A protein surface that mixes aliphatic side chains, charged groups and exposed backbone asks several things of a partner at once. The partner must cover the nonpolar atoms, compensate polar groups for the water they lose, and do both without crowding. Such a surface, formed by helices and their adjoining loops, lies on a TIM-barrel protein of the nifR3 family from Planctomycetia, approached here by a nanobody.

The target, possibly one domain of the full protein, is: MTAKIRLGCSRENINCNEIARVVEEAGAAALTVHGRTAADMFRGNADWERISEIKSHLRNIPLIGNGDLDSAEKVVAAFDQYDVDAVMIARACLGRPWLFAQAAAALRGEPIPPEPTLPEQRDVMLKHYQLVVDRFGDEKGTVLMRKYACCYAQGKHGARYFRTHVAKVSTPEEFHSVVEEYFPLHDPKRESQDAESVSSAAGS

The starting nanobody is: QVQLVESGGALVQPGGSLRLSCAASGFTFSRLPVRWYRQAPGKEREWVAGMNSAASITSYEDSVKGRFTISRDDARNTVYLQMNSLKPEDTAVYYCNVLGYTQYWGQGTQVTVSS

Computed backbone of the complex, before any changes:
């Protein structure tokens, strides 16, 4: 049994230290803490100092920190700066599953795989789609994939057209047709950045 | 304030051995992954070896596997690279690297393998 908590109801009502003791005494094997209160929703920044503080209130179970981990560098920084035993990557990996591989490589002291090109990201999404279809069948899998496909397109040039069309697909043929025609493959910012020399030890 | 200092680089004959050291000051890396890189003249810096914070996972670039060993002594805040069976193509400046809140690099130590 594991437990997941937030810091409290609001910034004025932080109770995570008390709850951590209660959760451990109730027999939880691990405690995950999201660095926001319920009132925060997803606004502001996760409060990693309060997450870290909880470690001193736990005797025997691991503390798992969660919040705003959207790069391999932030994952390593969480371990560097805060007293956590593990981290959880949640929303940041929707549409960016390569983030797990990037974080794992960073933690092992290996080269961090670069951000995939837009065609490579499309291919990752198509592999994800095949796994969903293999598990749930063609039509159910295609409908389930609509929201994940939107996550892959998020923040990309032309994503609005892709989201509009992918929200309506019900068959593999429709899904592949929408991806081929509408999935964003070009980013004006990346084209400018590719035309200028960009230097980075980590392969930015 | 924060420094990584490599030492142990030398001129050696092919087949020889060297042990490189990297001492950290101004921070501790006991909770951080550690890495060795090298840069030959006219080439880009390349990753050589890495180790996780627990020293339970090590990894190596293919051309050095079986010849090089990364290790750490967290009590002395030091990373090592044992280099055996050295070849001329191992000639490079060797850098230690720690990836934390920011990336930390040493100044490098020259290894030259020449008959």
């Amino acid at each position: 049994m594991t437990a997941k908590i937030r810091l409290g109801c609001s910034r004025e009502n932080i109770n995570c230290n008390e709850i951590a003791r209660v959760v451990e005494e109730a027999g939880a094997a691990a405690l995950t803490v999201h660095g926001r209160t319920a009132a925060d929703m997803f606004r502001g920044n996760a409060d990693w100092e309060r997450i870290s503080e909880i470690k001193s209130h736990l005797r025997n179970i691991p503390l798992i920190g969660n919040g705003d981990l959207d790069s391999a560098e932030k994952v390593v920084a969480a371990f560097d700066q805060y007293d956590v035993d593990a981290v959880m990557i949640a929303r940041a990996c929707l549409g960016r599953p390569w983030l797990f591989a990037q974080a794992a490589a960073a933690l092992r002291g290996e080269p961090i795989p670069p951000e995939p090109t837009l065609p490579e990201q499309r291919d990752v999404m198509l592999k994800h789609y095949q796994l969903v279809v293999d598990r749930f069948g063609d039509e159910k899998g295609t409908v389930l994939m609509r929201k994940y496909a939107c996550c892959y397109a998020q923040g990309k040039h032309g994503a609005r057209y892709f989201r509009t069309h992918v929200a309506k697909v019900s068959t593999p043929e429709e899904f592949h047709s929408v991806v081929e025609e509408y999935f964003p493959l070009h980013d004006p910012k990346r084209e400018s950045q590719d035309a200028e020399s960009v230097s980075s030890a980590a392969g930015s | 304030q924060v420094q990584l200092v490599e030492s142990g680089g030398a001129l050696v004959q092919p087949g020889g051995s060297l042990r490189l050291s990297c001492a950290a000051s101004g921070f501790t890396f006991s909770r951080l992954p550690v890495r060795w890189y090298r840069q030959a003249p006219g080439k880009e810096r390349e990753w050589v070896a890495g180790m996780n914070s627990a020293a339970s996972i090590t990894s190596y670039e293919d051309s050095v596997k079986g010849r090089f060993t990364i290790s750490r002594d967290d009590a002395r805040n030091t990373v090592y690279l044992q280099m055996n069976s050295l070849k001329p193509e191992d000639t490079a400046v060797y850098y230690c690297n720690v990836l934390g809140y920011t990336q930390y690099w040493g100044q490098g130590t020259q290894v030259t393998v020449s008959s």

Nothing here is measured in a laboratory: the structures are predicted, and each outcome is a computed judgment of the interface. Residues are numbered sequentially along each chain, without an antibody numbering scheme, and all mutations are in the binder.

The first variant combines V34Y in CDR1 with G100D in CDR3. Val34 only grazes target Gly109, and Gly100 lies at the edge of contact with target Val76 and Asp80. Predicted engagement fades sharply relative to the starting design, and the nanobody cannot be placed reliably. A carboxylate beside Asp80 may be repelled, or the bulky tyrosine may disturb the binder's fold, but the two effects cannot be separated.

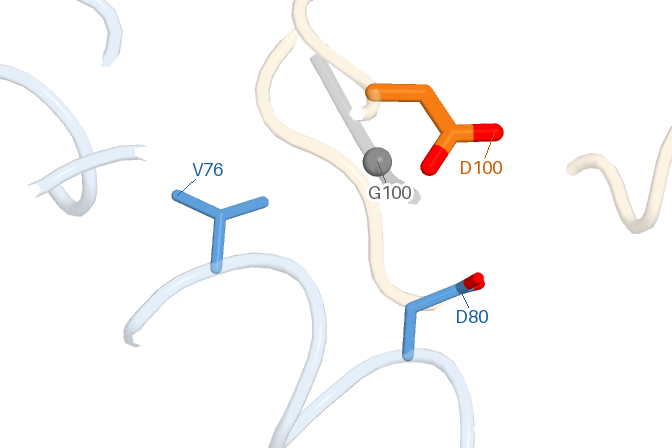
G100D is shown near target Val76 and Asp80, with the old side chain in gray, the new one in orange and target residues in blue. Only one of the repeated predictions is pictured each time, with dashes for its possible hydrogen bonds; only those that persist from model to model count as bonds in the text.

The next variant pairs G50E in CDR2 with Y101N in CDR3. Gly50 brushes target Arg108 and Gly109, while Tyr101 rests against target Gln81 and hydrogen-bonds through its backbone to Asp80. The variant is predicted to perform far worse than the starting design. No dependable binding mode emerges, possibly because glutamate needs room that glycine does not, although the asparagine may also contribute.

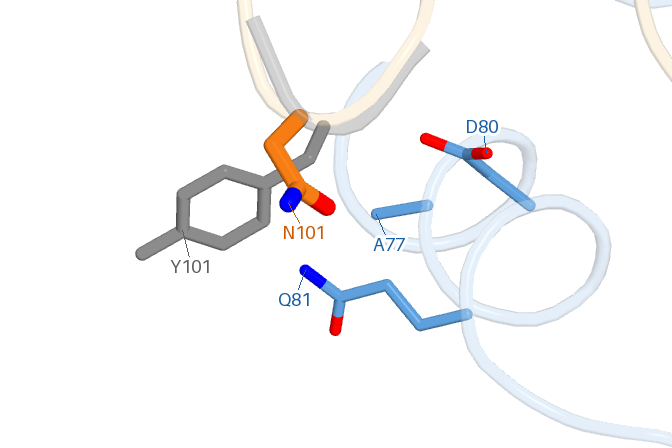
Y101N, overlaid on the earlier design's pose, is shown with target Ala77, Asp80 and Gln81.

P33E replaces a CDR1 proline that lies against target Val76 and Leu107. As a result, much of the predicted affinity is lost, and the starting design stays in place. The complex has no well-defined arrangement, and a likely cause is the cost of stripping water from a carboxylate to set it against nonpolar side chains.

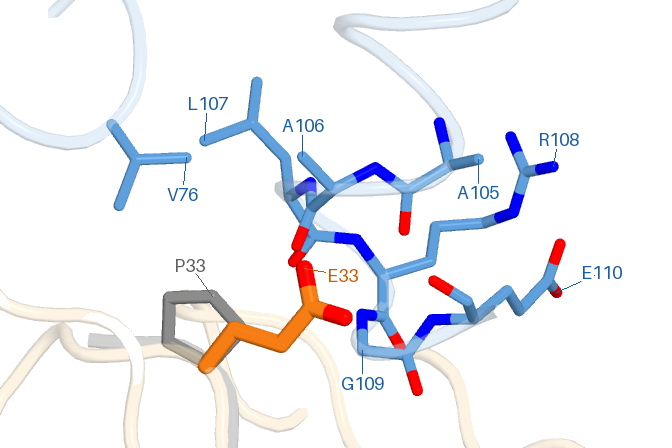
P33E, overlaid on the earlier design's pose, is shown with target Val76 and the stretch from Ala105 to Glu110.

L32K changes the neighboring leucine, which touches target Asp80. Predicted affinity is higher than that of the starting design, and this variant becomes the best design so far. Lys32 keeps the contact and adds a salt bridge to Asp80, while binder Arg31 settles against that aspartate and binder Tyr101 against target Ala77. Lysine probably suits the site because its methylene chain preserves packing while its amine answers the negative charge.

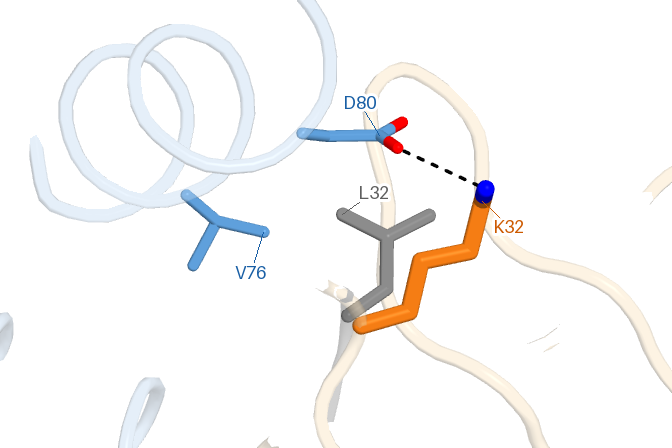
L32K is shown with target Val76 and Asp80.

With Lys32 carried forward, R35H alters a CDR1 arginine that lies against target Gly109. Computed affinity goes steeply down, and no reliable complex is found. Glycine offers only backbone to a partner, and the shorter, mostly neutral histidine may be unable to match arginine's reach or its charge near that loop.

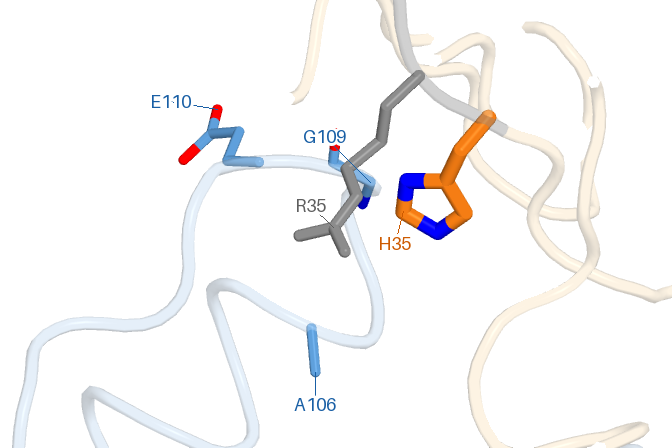
R35H is shown with target Ala106, Gly109 and Glu110.

G50S and I57T come together in CDR2, where Gly50 skims target Arg108 and Gly109 and Ile57 leans on Arg108. Modelled engagement weakens greatly against the L32K design, leaving the binder's placement uncertain. Even serine may be too large at position 50, or threonine may offer too little nonpolar surface to the target arginine.

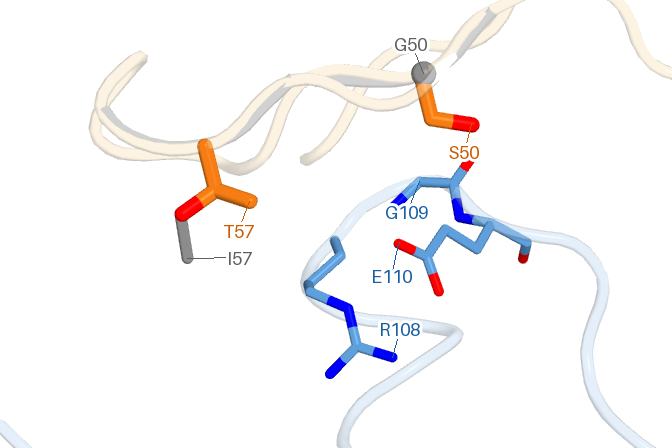
G50S and I57T, overlaid on the earlier design's pose, are shown with target Arg108, Gly109 and Glu110.

Another variant joins P33I to I57Y. In the L32K design, Pro33 touches target Leu107 and Ile57 touches target Arg108. The pair is predicted to perform better, and both mutations join Lys32 in the best design so far. Ile33 spans target Val76 and Leu107, and Tyr57 keeps the Arg108 contact while hydrogen-bonding to target Glu110, although binder Leu99 loses touch with target Ala106. Fuller nonpolar coverage and the added hydrogen bond are both plausible causes, and neither mutation can take the credit alone.

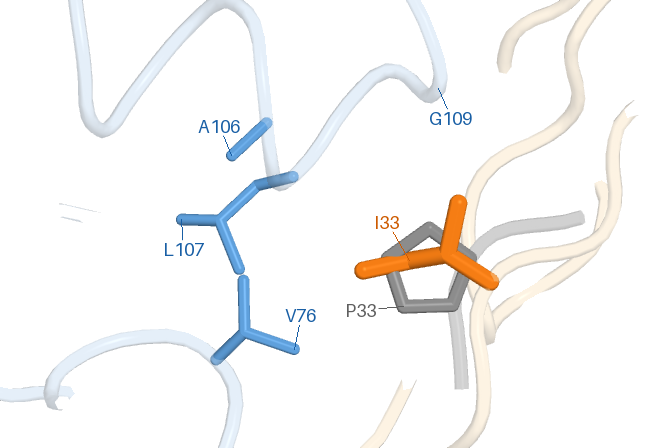
P33I is shown with target Val76, Ala106, Leu107 and Gly109.

On this new background, R35T shortens the residue resting on target Gly109. The result is a large loss of predicted affinity. Thr35 still touches Gly109, but binder Arg31 leaves target Asp80, and binder Tyr101 loses both its backbone hydrogen bond to Asp80 and its contact with Gln81. Arginine at position 35 thus appears to help hold an orientation on which other contacts depend.

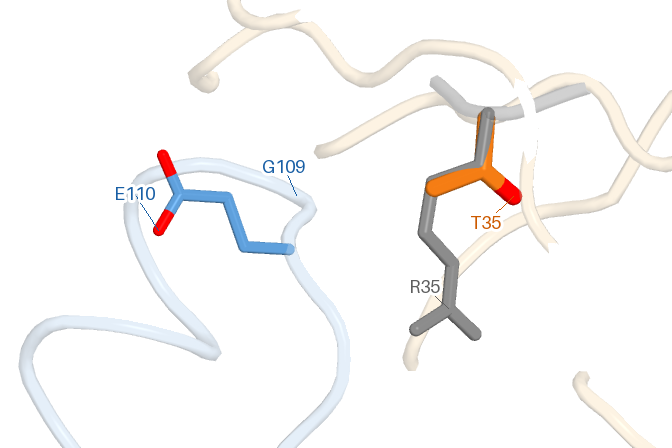
R35T is shown with target Gly109 and Glu110.

L99I exchanges a CDR3 leucine, in contact with target Val76, for its isomer. Predicted affinity is similar to that of the best design so far, which keeps leucine. Ile99 also meets Val76, suggesting that this contact tolerates a change in branching.

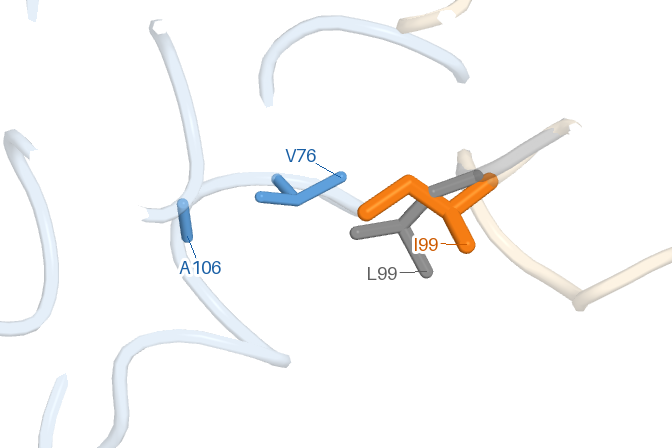
L99I is shown with target Val76 and Ala106.

Y57I is then combined with G100S. Tyr57 lies against target Arg108 and bonds to Glu110, while Gly100 only skirts target Val76, Ala77 and Asp80. Computed affinity goes down. Ile57 retains the packing without the hydrogen bond. Ser100 gains a hydrogen bond to Asp80 and binder Leu99 regains target Ala106, but binder Arg31 and Tyr101 lose their holds on Asp80, and Tyr101 also leaves target Gln81. The new bond may not repay the displaced interactions, though either mutation could account for the decline.

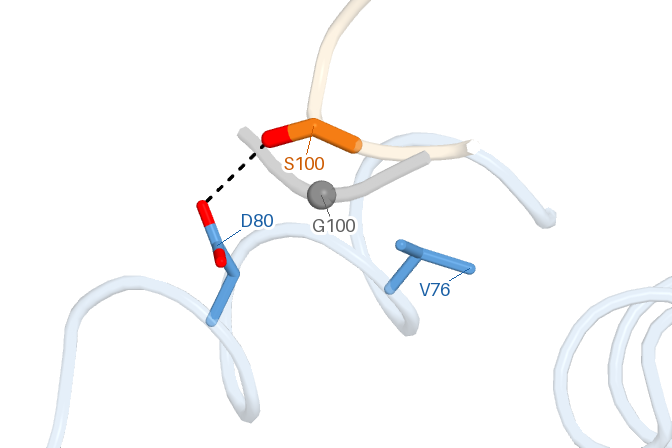
G100S is shown with target Val76 and Asp80.

Y101E replaces the tyrosine that contacts target Ala77 and Gln81 and bonds through its backbone to Asp80. Predicted engagement remains steady, and the mutation is not carried forward. Glu101 preserves these interactions and adds a hydrogen bond to Gln81. The aromatic ring seems dispensable, and the extra bond may do little more than replace one to water.

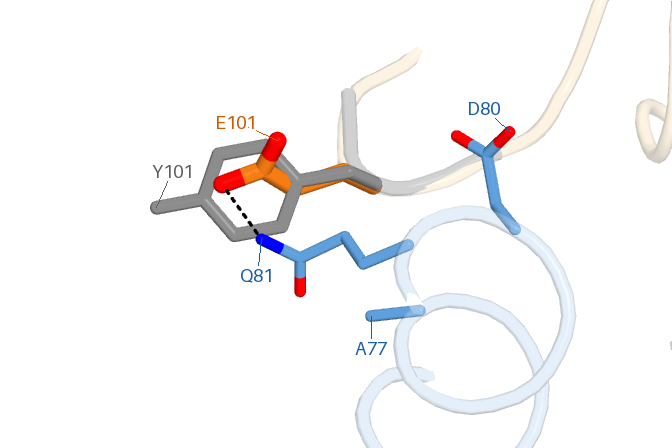
Y101E is shown with target Ala77, Asp80 and Gln81.

G100L, on its own, puts a side chain where glycine scarcely meets target Val76, Ala77 and Asp80. The variant is predicted to perform worse than the best design so far. Leu100 presses on Asp80 and binder Leu99 recovers target Ala106, but binder Arg31 parts from Asp80, and binder Tyr101 loses its backbone bond and its contact with target Gln81. Glycine probably serves by leaving room for its neighbors to reach the aspartate.

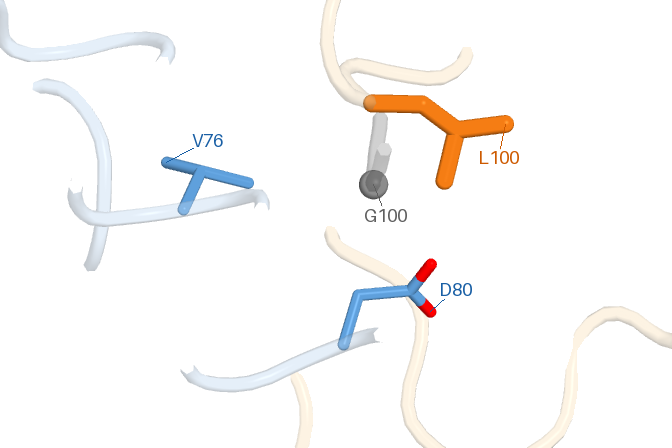
G100L is shown with target Val76 and Asp80.

L99T and G100N together change the leucine on target Val76 and the glycine bordering Val76, Ala77 and Asp80. As a result, predicted affinity falls a long way. Thr99 still meets Val76 and Asn100 lies against Asp80, yet the binder loses the Arg31 contact and Tyr101 backbone bond to Asp80, as well as the Tyr57 bond to target Glu110. Crowding at position 100 may be compounded by a smaller nonpolar surface at 99.

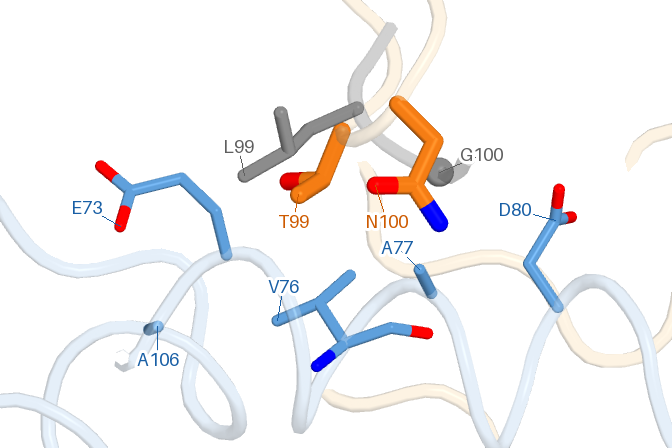
G100N and L99T are shown with target Glu73, Val76, Ala77, Asp80 and Ala106.

R31P is paired with Y57F. Arg31 rests on target Asp80 and hydrogen-bonds to its backbone, while Tyr57 engages target Arg108 and Glu110. Expected affinity is lower than in the best design so far. Pro31 makes no lasting contact, and Phe57 stays on Arg108 but lacks the hydroxyl that reached Glu110. Binder Lys32 also stops packing against Asp80, although binder Leu99 regains target Ala106. Lost polar interactions at either mutated position could explain the result.

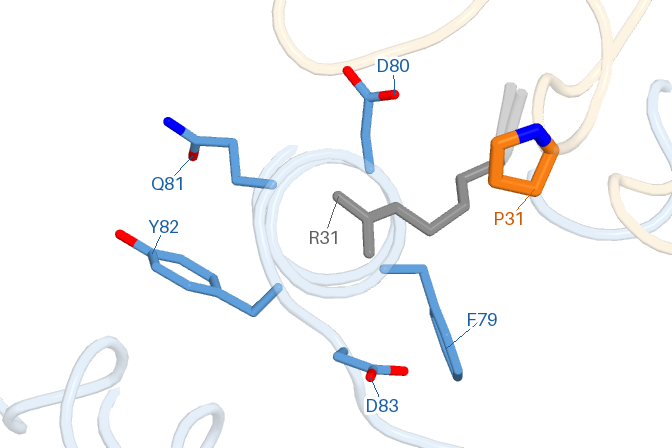
R31P is shown with target Phe79, Asp80, Gln81, Tyr82 and Asp83.

S30T and R35F alter a serine at the fringe of target Asp80 and the arginine on target Gly109. Computed affinity is sharply down, with no trustworthy placement of the binder. The threonine's role is unresolved, but the single mutations at position 35 suggest that removing arginine could be enough.

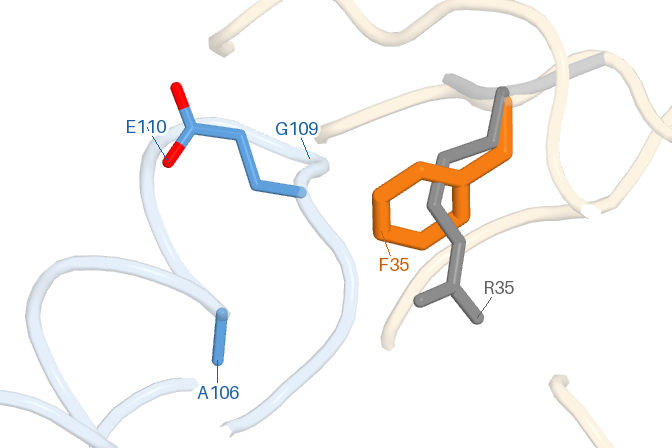
R35F, overlaid on the earlier design's pose, is shown with target Ala106, Gly109 and Glu110.

G50L and Y57V change the glycine lightly touching target Arg108 and Gly109 and the tyrosine spanning Arg108 and Glu110. Predicted engagement fades drastically, and the bound arrangement is too uncertain to interpret. Valine cannot supply tyrosine's hydrogen bond, and leucine at position 50 may obstruct the close approach of the target loop.

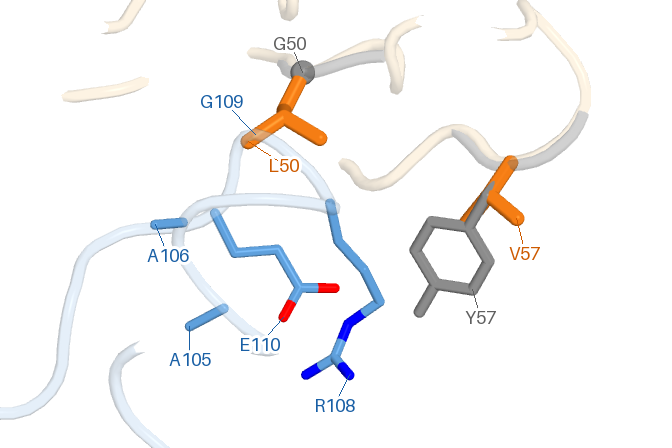
Y57V and G50L, overlaid on the earlier design's pose, are shown with target Ala105, Ala106, Arg108, Gly109 and Glu110.

Y101S places serine where tyrosine touches target Ala77 and Gln81 and makes its backbone bond to Asp80. The variant is predicted to perform on par with the best design so far, which keeps tyrosine. Ser101 maintains those contacts and adds a hydrogen bond to Asp80. As with glutamate, the result suggests that the backbone matters more here than the side chain.

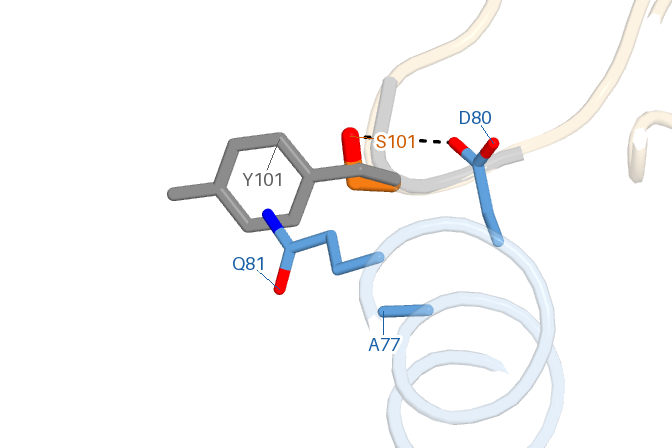
Y101S is shown with target Ala77, Asp80 and Gln81.

The best design overall carries L32K, P33I and I57Y. It is predicted to engage the target far better than the starting nanobody, though its modelled interface is only moderately certain.

Its sequence is: QVQLVESGGALVQPGGSLRLSCAASGFTFSRKIVRWYRQAPGKEREWVAGMNSAASYTSYEDSVKGRFTISRDDARNTVYLQMNSLKPEDTAVYYCNVLGYTQYWGQGTQVTVSS

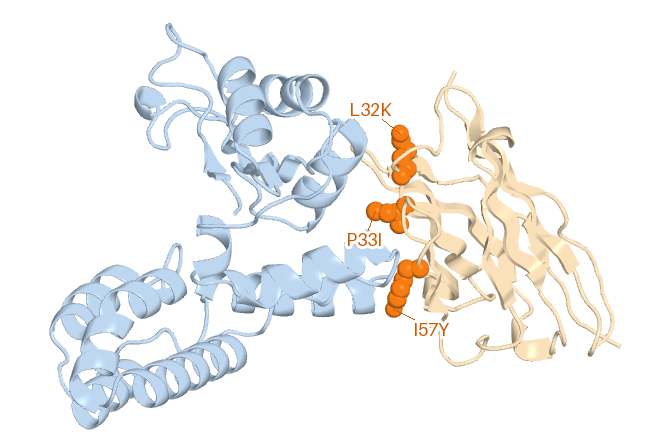
The final complex is shown with the target in pale blue, the binder in pale orange and the side chains that differ from the start as orange spheres.

The predictions favor a binder that gathers polar partners around target Asp80: lysine at position 32 for a salt bridge, arginine at 31, and the backbone of residue 101, where tyrosine, glutamate and serine serve about equally. Over target Val76 and Leu107 they favor aliphatic side chains, with isoleucine at 33 covering both and leucine or isoleucine at 99 meeting the valine. Along target Arg108 to Pro111, they favor arginine at 35 and tyrosine at 57, beside the unvaried binder residues Trp47 and Ser59, which hydrogen-bond to the target's Gly109 backbone and Glu110 respectively. The gain from Ile33 and Tyr57 is seen only as a pair.

The predictions disfavor a carboxylate at binder position 33, replacement of Arg35, and side chains at 100 that displace neighboring contacts with target Asp80. Glycine also looks safest at 50, although it is only ever changed alongside another residue. At this site, an added contact appears worthwhile only if the existing interactions around target Asp80 survive it.